# Designing a minibinder against a carbohydrate porin

The target is a Nitrobacteraceae carbohydrate porin, possibly just one domain of it: MPTRMVSHFASTIRRGSSGTLGPDKGIGFFARTSISPSDRNLISFYLDGGIQVSGFSAERPDDRFGIAMTYARISDGARGLDRDVQLFTGIQSPIRDFEAVLEMTYLAMVAPGVAVQPVFQYVMHPAGGAVDPNDATQTKRIKDAAVFGVRTTINF

The binder starts as this 86-residue sequence: SEEKLEKLLDIVERLQRRSIPNYMQPEAPPNGIQITILLPVFVGLGIIVLEIKIKIGKIVIKIIIIYDKDDDDEEIYIVIYIYKDN

The site spans several target strands and a loop-rich stretch from Pro126 to Asp144. All structures and binding outcomes here are predictions, with no measured affinity behind them. Replacements are always in the binder, and each variant is compared with the parent sequence, the best design so far.

## The binder's first strand and flanking loops

Ile35→Asn/Val43→Ile/Leu45→Tyr alters one strand and two loop positions, whose contacts are unknown because the starting design has no reliable pose. What verdict describes the predicted effect on binding? Decline. The variant cannot be placed reliably either, so contacts offer no explanation.

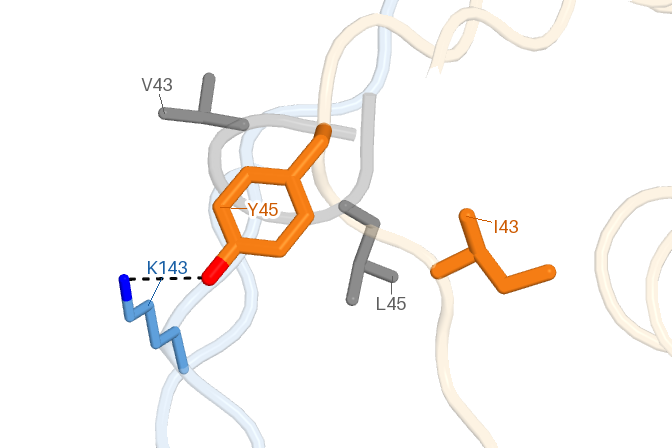
Val43→Ile and Leu45→Tyr with target Lys143, the old binder overlaid on the new pose; old side chains are gray, new ones orange and target residues blue. Each close-up shows one of several predicted models, with close polar atoms joined by dashes; the discussion ignores those that don't recur across predictions.

Ile20→Met/Pro21→Trp/Pro29→Ser changes the loop after the first helix, also without known contacts. How would predicted binding shift? It would probably strengthen, and this becomes the parent sequence. A definite pose appears: Met20 lies against target Phe30, Gly66, Ala68, Glu103 and Thr105, and Trp21 against Gln117, Val119, Val150 and Arg151. Ser29 hydrogen-bonds to the backbone of target Phe156. Large hydrophobic side chains plausibly anchor the loop, though no replacement can be credited alone.

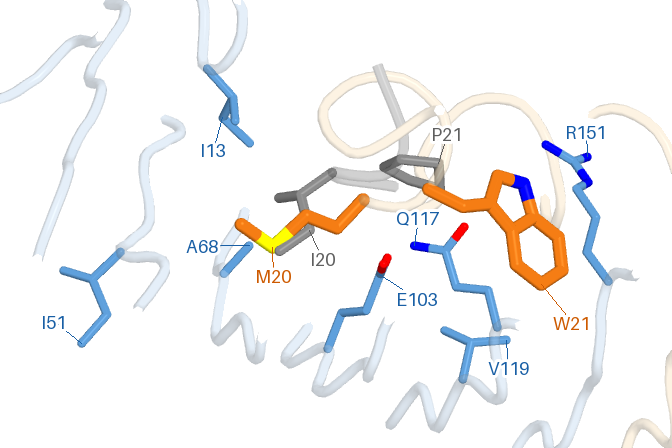
Ile20→Met and Pro21→Trp with target residues including Ala68, Glu103, Gln117, Val119 and Arg151.

Asn31→Phe replaces a loop residue that rests on target Phe156 and pairs with its backbone. Does the variant show enhanced predicted affinity? No, diminished. Phe31 keeps both interactions, but binder Ile56 loses touch with Phe156. The ring may crowd this corner.

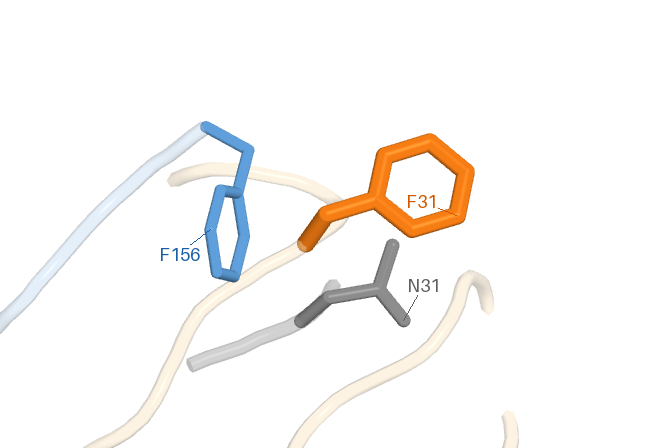
Asn31→Phe beside target Phe156.

Val43→Ile, now alone, enlarges a loop residue lying against target Lys143. Should it count as a gain-of-binding variant? No, predicted binding is neutral, and Val43 stays. Isoleucine makes the same contact, so its extra carbon seems to add little.

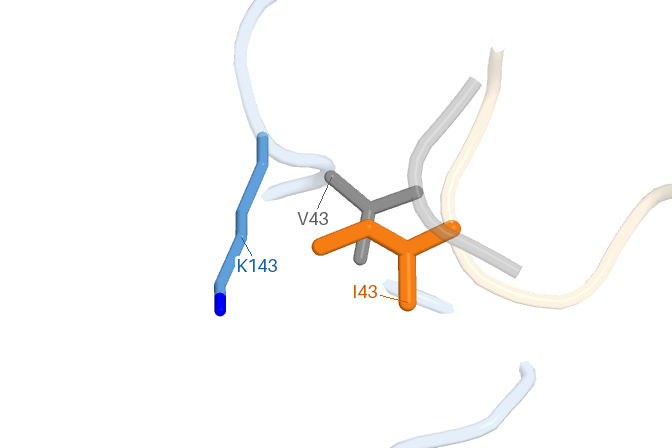
Val43→Ile with target Lys143, the old binder overlaid on the new pose.

## The helix and the strand pairing

Lys7→Phe changes a helix residue with no consistent target contact. Does it strengthen the binder's hold? No, modelled binding stays roughly where it was, and the parent sequence stands. The ring only grazes target Ile142, probably burying too little surface to matter.

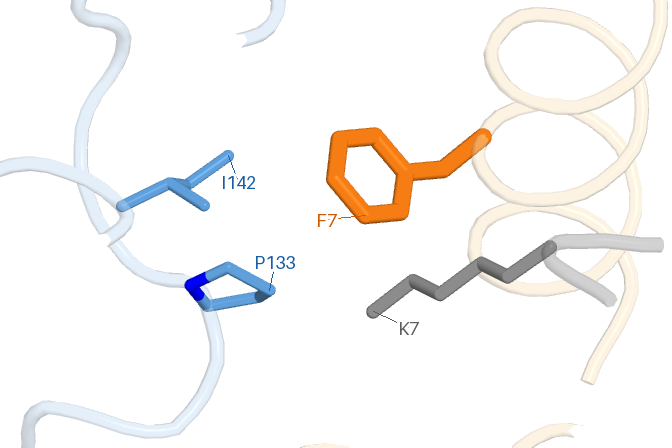
Lys7→Phe with target Pro133 and Ile142.

Ile37→Val shortens a strand residue whose backbone pairs with target Val150. Might the variant be expected to bind more poorly? No; binding should be similar, and it is not adopted. The hydrogen bond survives, as suits a swap between two β-branched, strand-favoring residues.

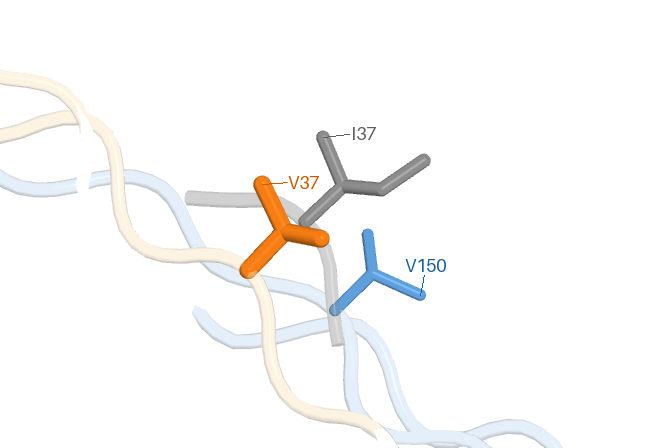
Ile37→Val beside target Val150.

Asn31→Gly/Ile33→Val/Gln34→His alters the strand's entrance. Asn31 and Ile33 both touch target Phe156, Ile33 pairs with Ile154, and Gln34 hydrogen-bonds to Arg151 and Thr153. Which word sums up the predicted consequence? Decline, and a steep one. No reliable pose remains. Glycine may loosen the backbone, valine offers less surface, and histidine may miss glutamine's partners, but these effects cannot be separated.

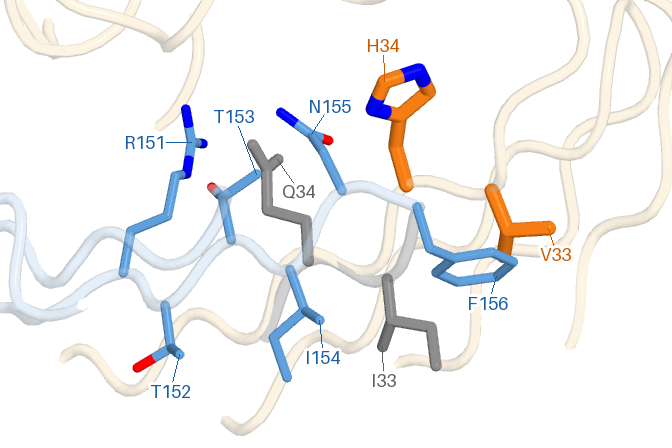
Ile33→Val and Gln34→His with target Arg151 through Phe156, the variant overlaid on the earlier pose.

## The loops across the target's sheet

Met20→Lys/Asn31→Asp/Ile33→Val changes the methionine lying on target Phe30, Ala68 and their neighbors, plus the same two residues beside Phe156. Which way would predicted binding move? It would likely weaken greatly. The binder no longer has a well-defined position. Burying lysine's charge in methionine's place could be costly, though Asp31 and Val33 may share the responsibility.

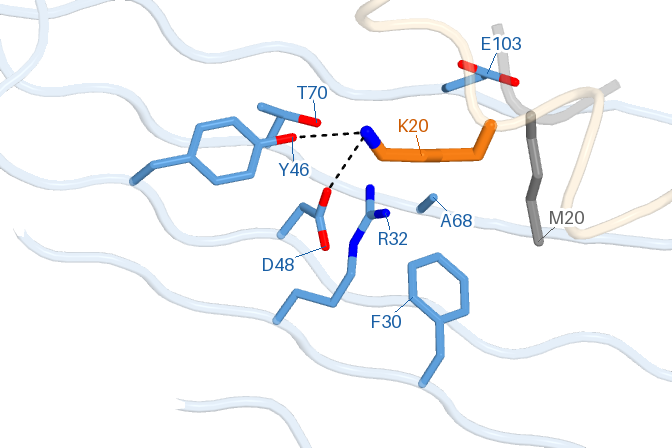
Met20→Lys with target residues including Phe30, Asp48, Ala68 and Glu103.

Val43→Phe puts a ring on the loop residue touching target Lys143. Is predicted affinity enhanced over the parent sequence? No, comparable, so valine remains. Phe43 rests on target Ala145 instead, apparently trading one modest contact for another.

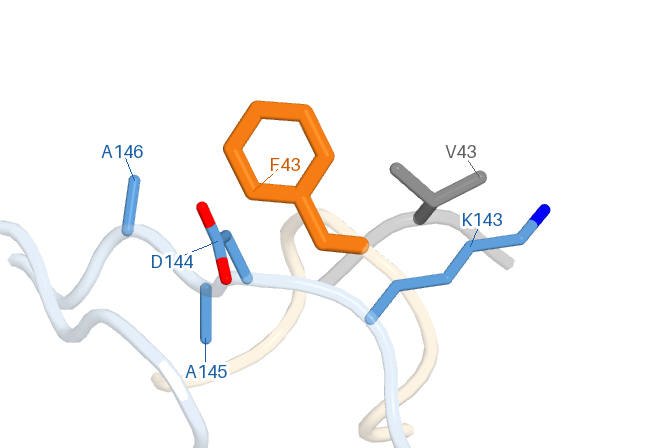
Val43→Phe with target Lys143 through Ala146.

Arg18→Gly/Trp21→Met/Met24→Phe replaces the helix's salt bridge to target Glu99, the tryptophan on Val119 and Arg151, and a methionine on Gln52, Arg64, Phe65 and Thr105. Is this a gain-of-binding variant? No, it is predicted to lose binding. Its placement becomes uncertain, perhaps because a charge pair and a broad ring disappear while a rigid side chain replaces a pliable one.

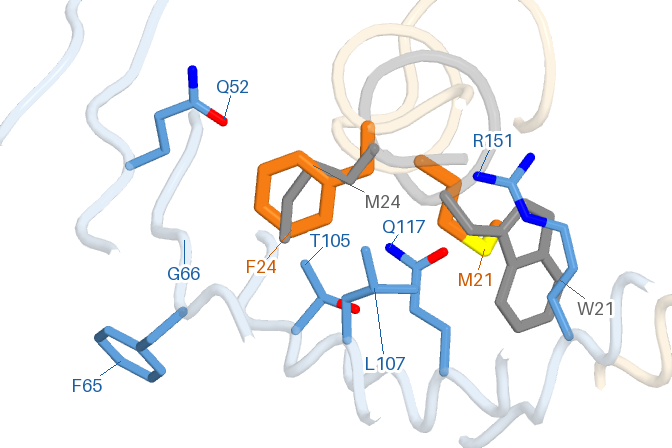
Trp21→Met and Met24→Phe with target residues including Gln52, Phe65, Thr105, Gln117 and Arg151.

## Around target Arg151 and Lys143

Thr36→Asp changes a strand residue that hydrogen-bonds to target Arg151. Does it tighten the binder's grip? Yes, modelled binding strengthens, and this becomes the parent sequence. Asp36 lies against Arg151 and forms a salt bridge, so complementary charge is the likely reason. The helix contacts also rearrange, with binder Gln16 now hydrogen-bonding to target Gln121.

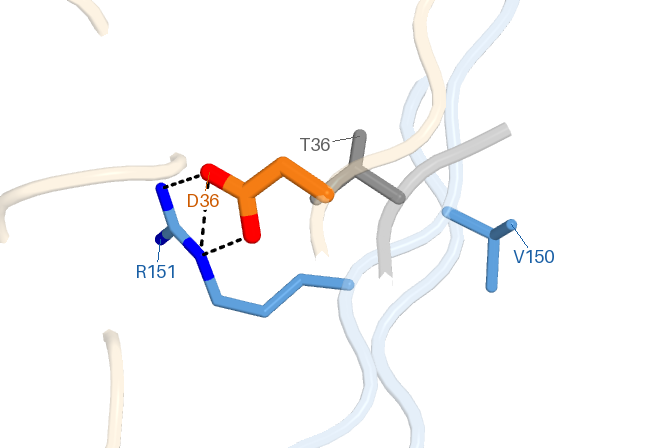
Thr36→Asp with target Val150 and Arg151.

Val43→Ile returns in this parent sequence, where the valine has no consistent contact. Might poorer binding be expected? No; it should bind better, and Ile43 is carried forward. It brushes target Lys143 and Asp144, which hardly explains the gain. Since the same replacement was neutral earlier, its value seems to depend on the surrounding design.

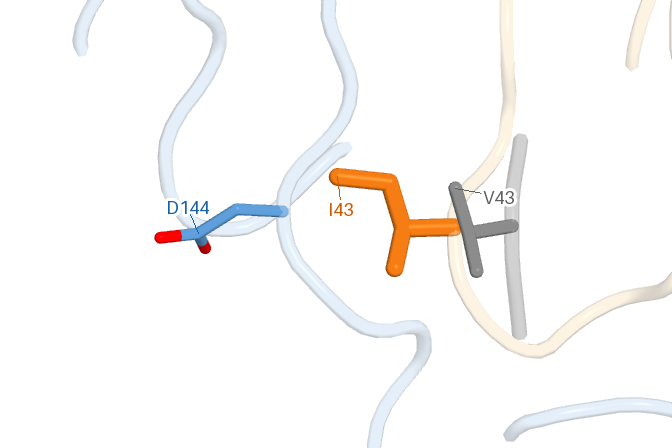
Val43→Ile beside target Asp144.

Gly44→Asp adds a charge to a loop residue that just grazes target Lys143. What is predicted for binding? Decline, by a wide margin. Asp44 does form a salt bridge with Lys143, but binder Arg14 loses its bridge to target Glu99 and approaches the like-charged Arg96, while Gln16 lets go of target Gln121. The loop may need glycine's backbone freedom to keep the helix seated.

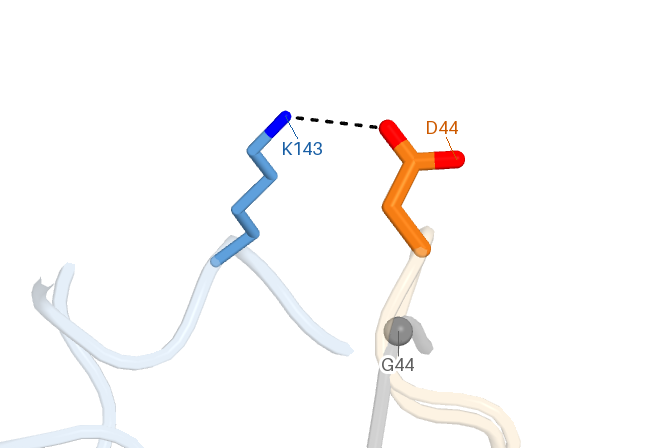
Gly44→Asp beside target Lys143.

## Nonpolar contacts along the loop, helix and strand

Met24→Ser/Ile33→Thr/Leu38→Ser puts polar groups on residues touching the target's Phe65 patch, Phe156 and Val147, respectively. How would predicted binding respond? It would likely weaken sharply. No dependable pose is left, probably because small hydroxyl side chains cannot cover these nonpolar surfaces. The individual costs are unknown.

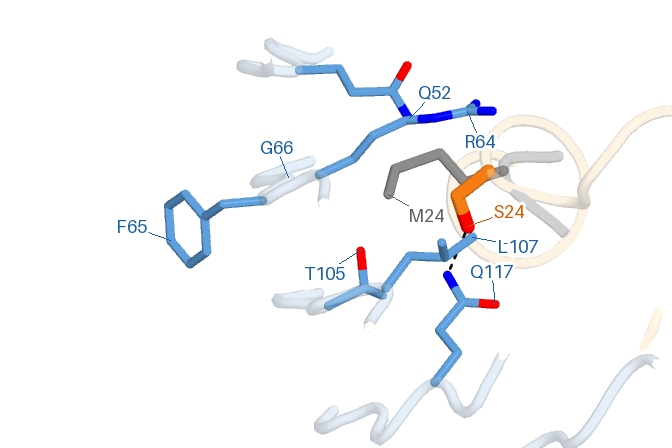
Met24→Ser with target residues including Gln52, Arg64, Phe65 and Thr105.

Lys7→Phe/Gly32→Ser/Ile37→Val combines a helix residue lacking steady contact, a strand glycine skimming target Ile154 through Phe156, and the residue paired with Val150. Does the variant show higher predicted affinity? Yes, enhanced, and it becomes the parent sequence. Phe7 now nestles among target Ala127, Ala130, Pro133 and Ile142, Ser32 touches Asn155, and Val37 keeps its pairing. Phe7 and Val37 were each neutral in an earlier design, so the gain could reflect Ser32, the combination or the changed background.

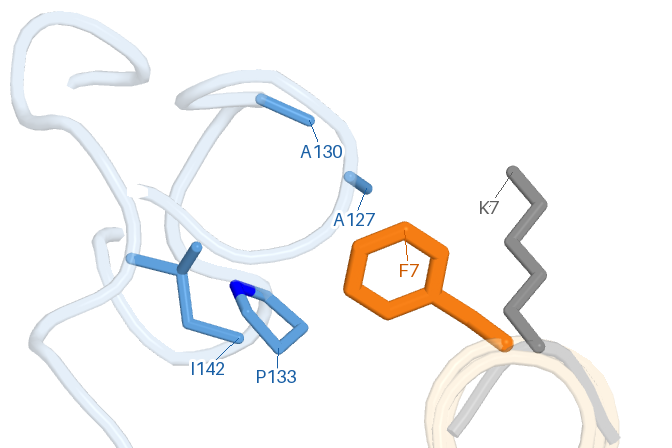
Lys7→Phe with target Ala127, Ala130, Pro133 and Ile142.

Val41→Lys changes a strand residue that pairs with target Ala146 and rests on Phe148. Should it be considered a gain-of-binding variant? No, it is predicted to lose a great deal of binding. The backbone bond persists, but the Phe148 contact goes, and binder Lys4 and Phe7 lose contacts with the target's loop. A charged, flexible side chain probably suits this aromatic neighbor poorly.

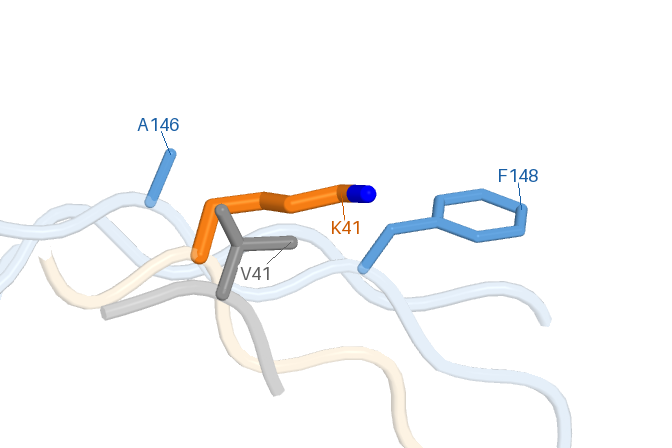
Val41→Lys with target Ala146 and Phe148.

## The whole interface

The best design carries Lys7→Phe/Ile20→Met/Pro21→Trp/Pro29→Ser/Gly32→Ser/Thr36→Asp/Ile37→Val/Val43→Ile. It has a confidently modelled interface and is predicted to bind far better than the starting design.

Its sequence is: SEEKLEFLLDIVERLQRRSMWNYMQPEASPNSIQIDVLLPVFIGLGIIVLEIKIKIGKIVIKIIIIYDKDDDDEEIYIVIYIYKDN

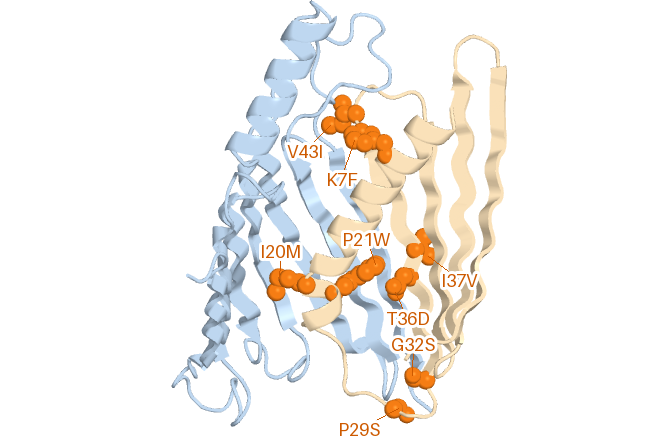
The final complex, with the target pale blue, the binder pale orange and side chains that differ from the start as orange spheres.

The predictions favor a binder that extends the target's sheet, with residues 31 through 43 pairing backbone to backbone along target Phe156 to Asp144. On that stretch they favor an acid at 36 facing target Arg151, glutamine at 34 for Arg151 and Thr153, and branched hydrophobic residues at 33 and 41 against Phe156 and Phe148.

Across the sheet's face, the preferred loop has pliable methionines at 20 and 24 and a broad tryptophan at 21. The helix offers Arg14 and Arg18 to target Glu99, and Phe7 to the nonpolar patch around Pro133. Support for most of these comes from modelled contacts or grouped replacements. Position 37 accepts isoleucine or valine, and 43 tolerates several hydrophobic residues, with isoleucine ahead in one background.

The predictions argue against phenylalanine at 31, lysine at 41, aspartate in place of Gly44, and making several nonpolar contacts polar at once. A new salt bridge appears worthwhile only when the rest of the interface stays seated.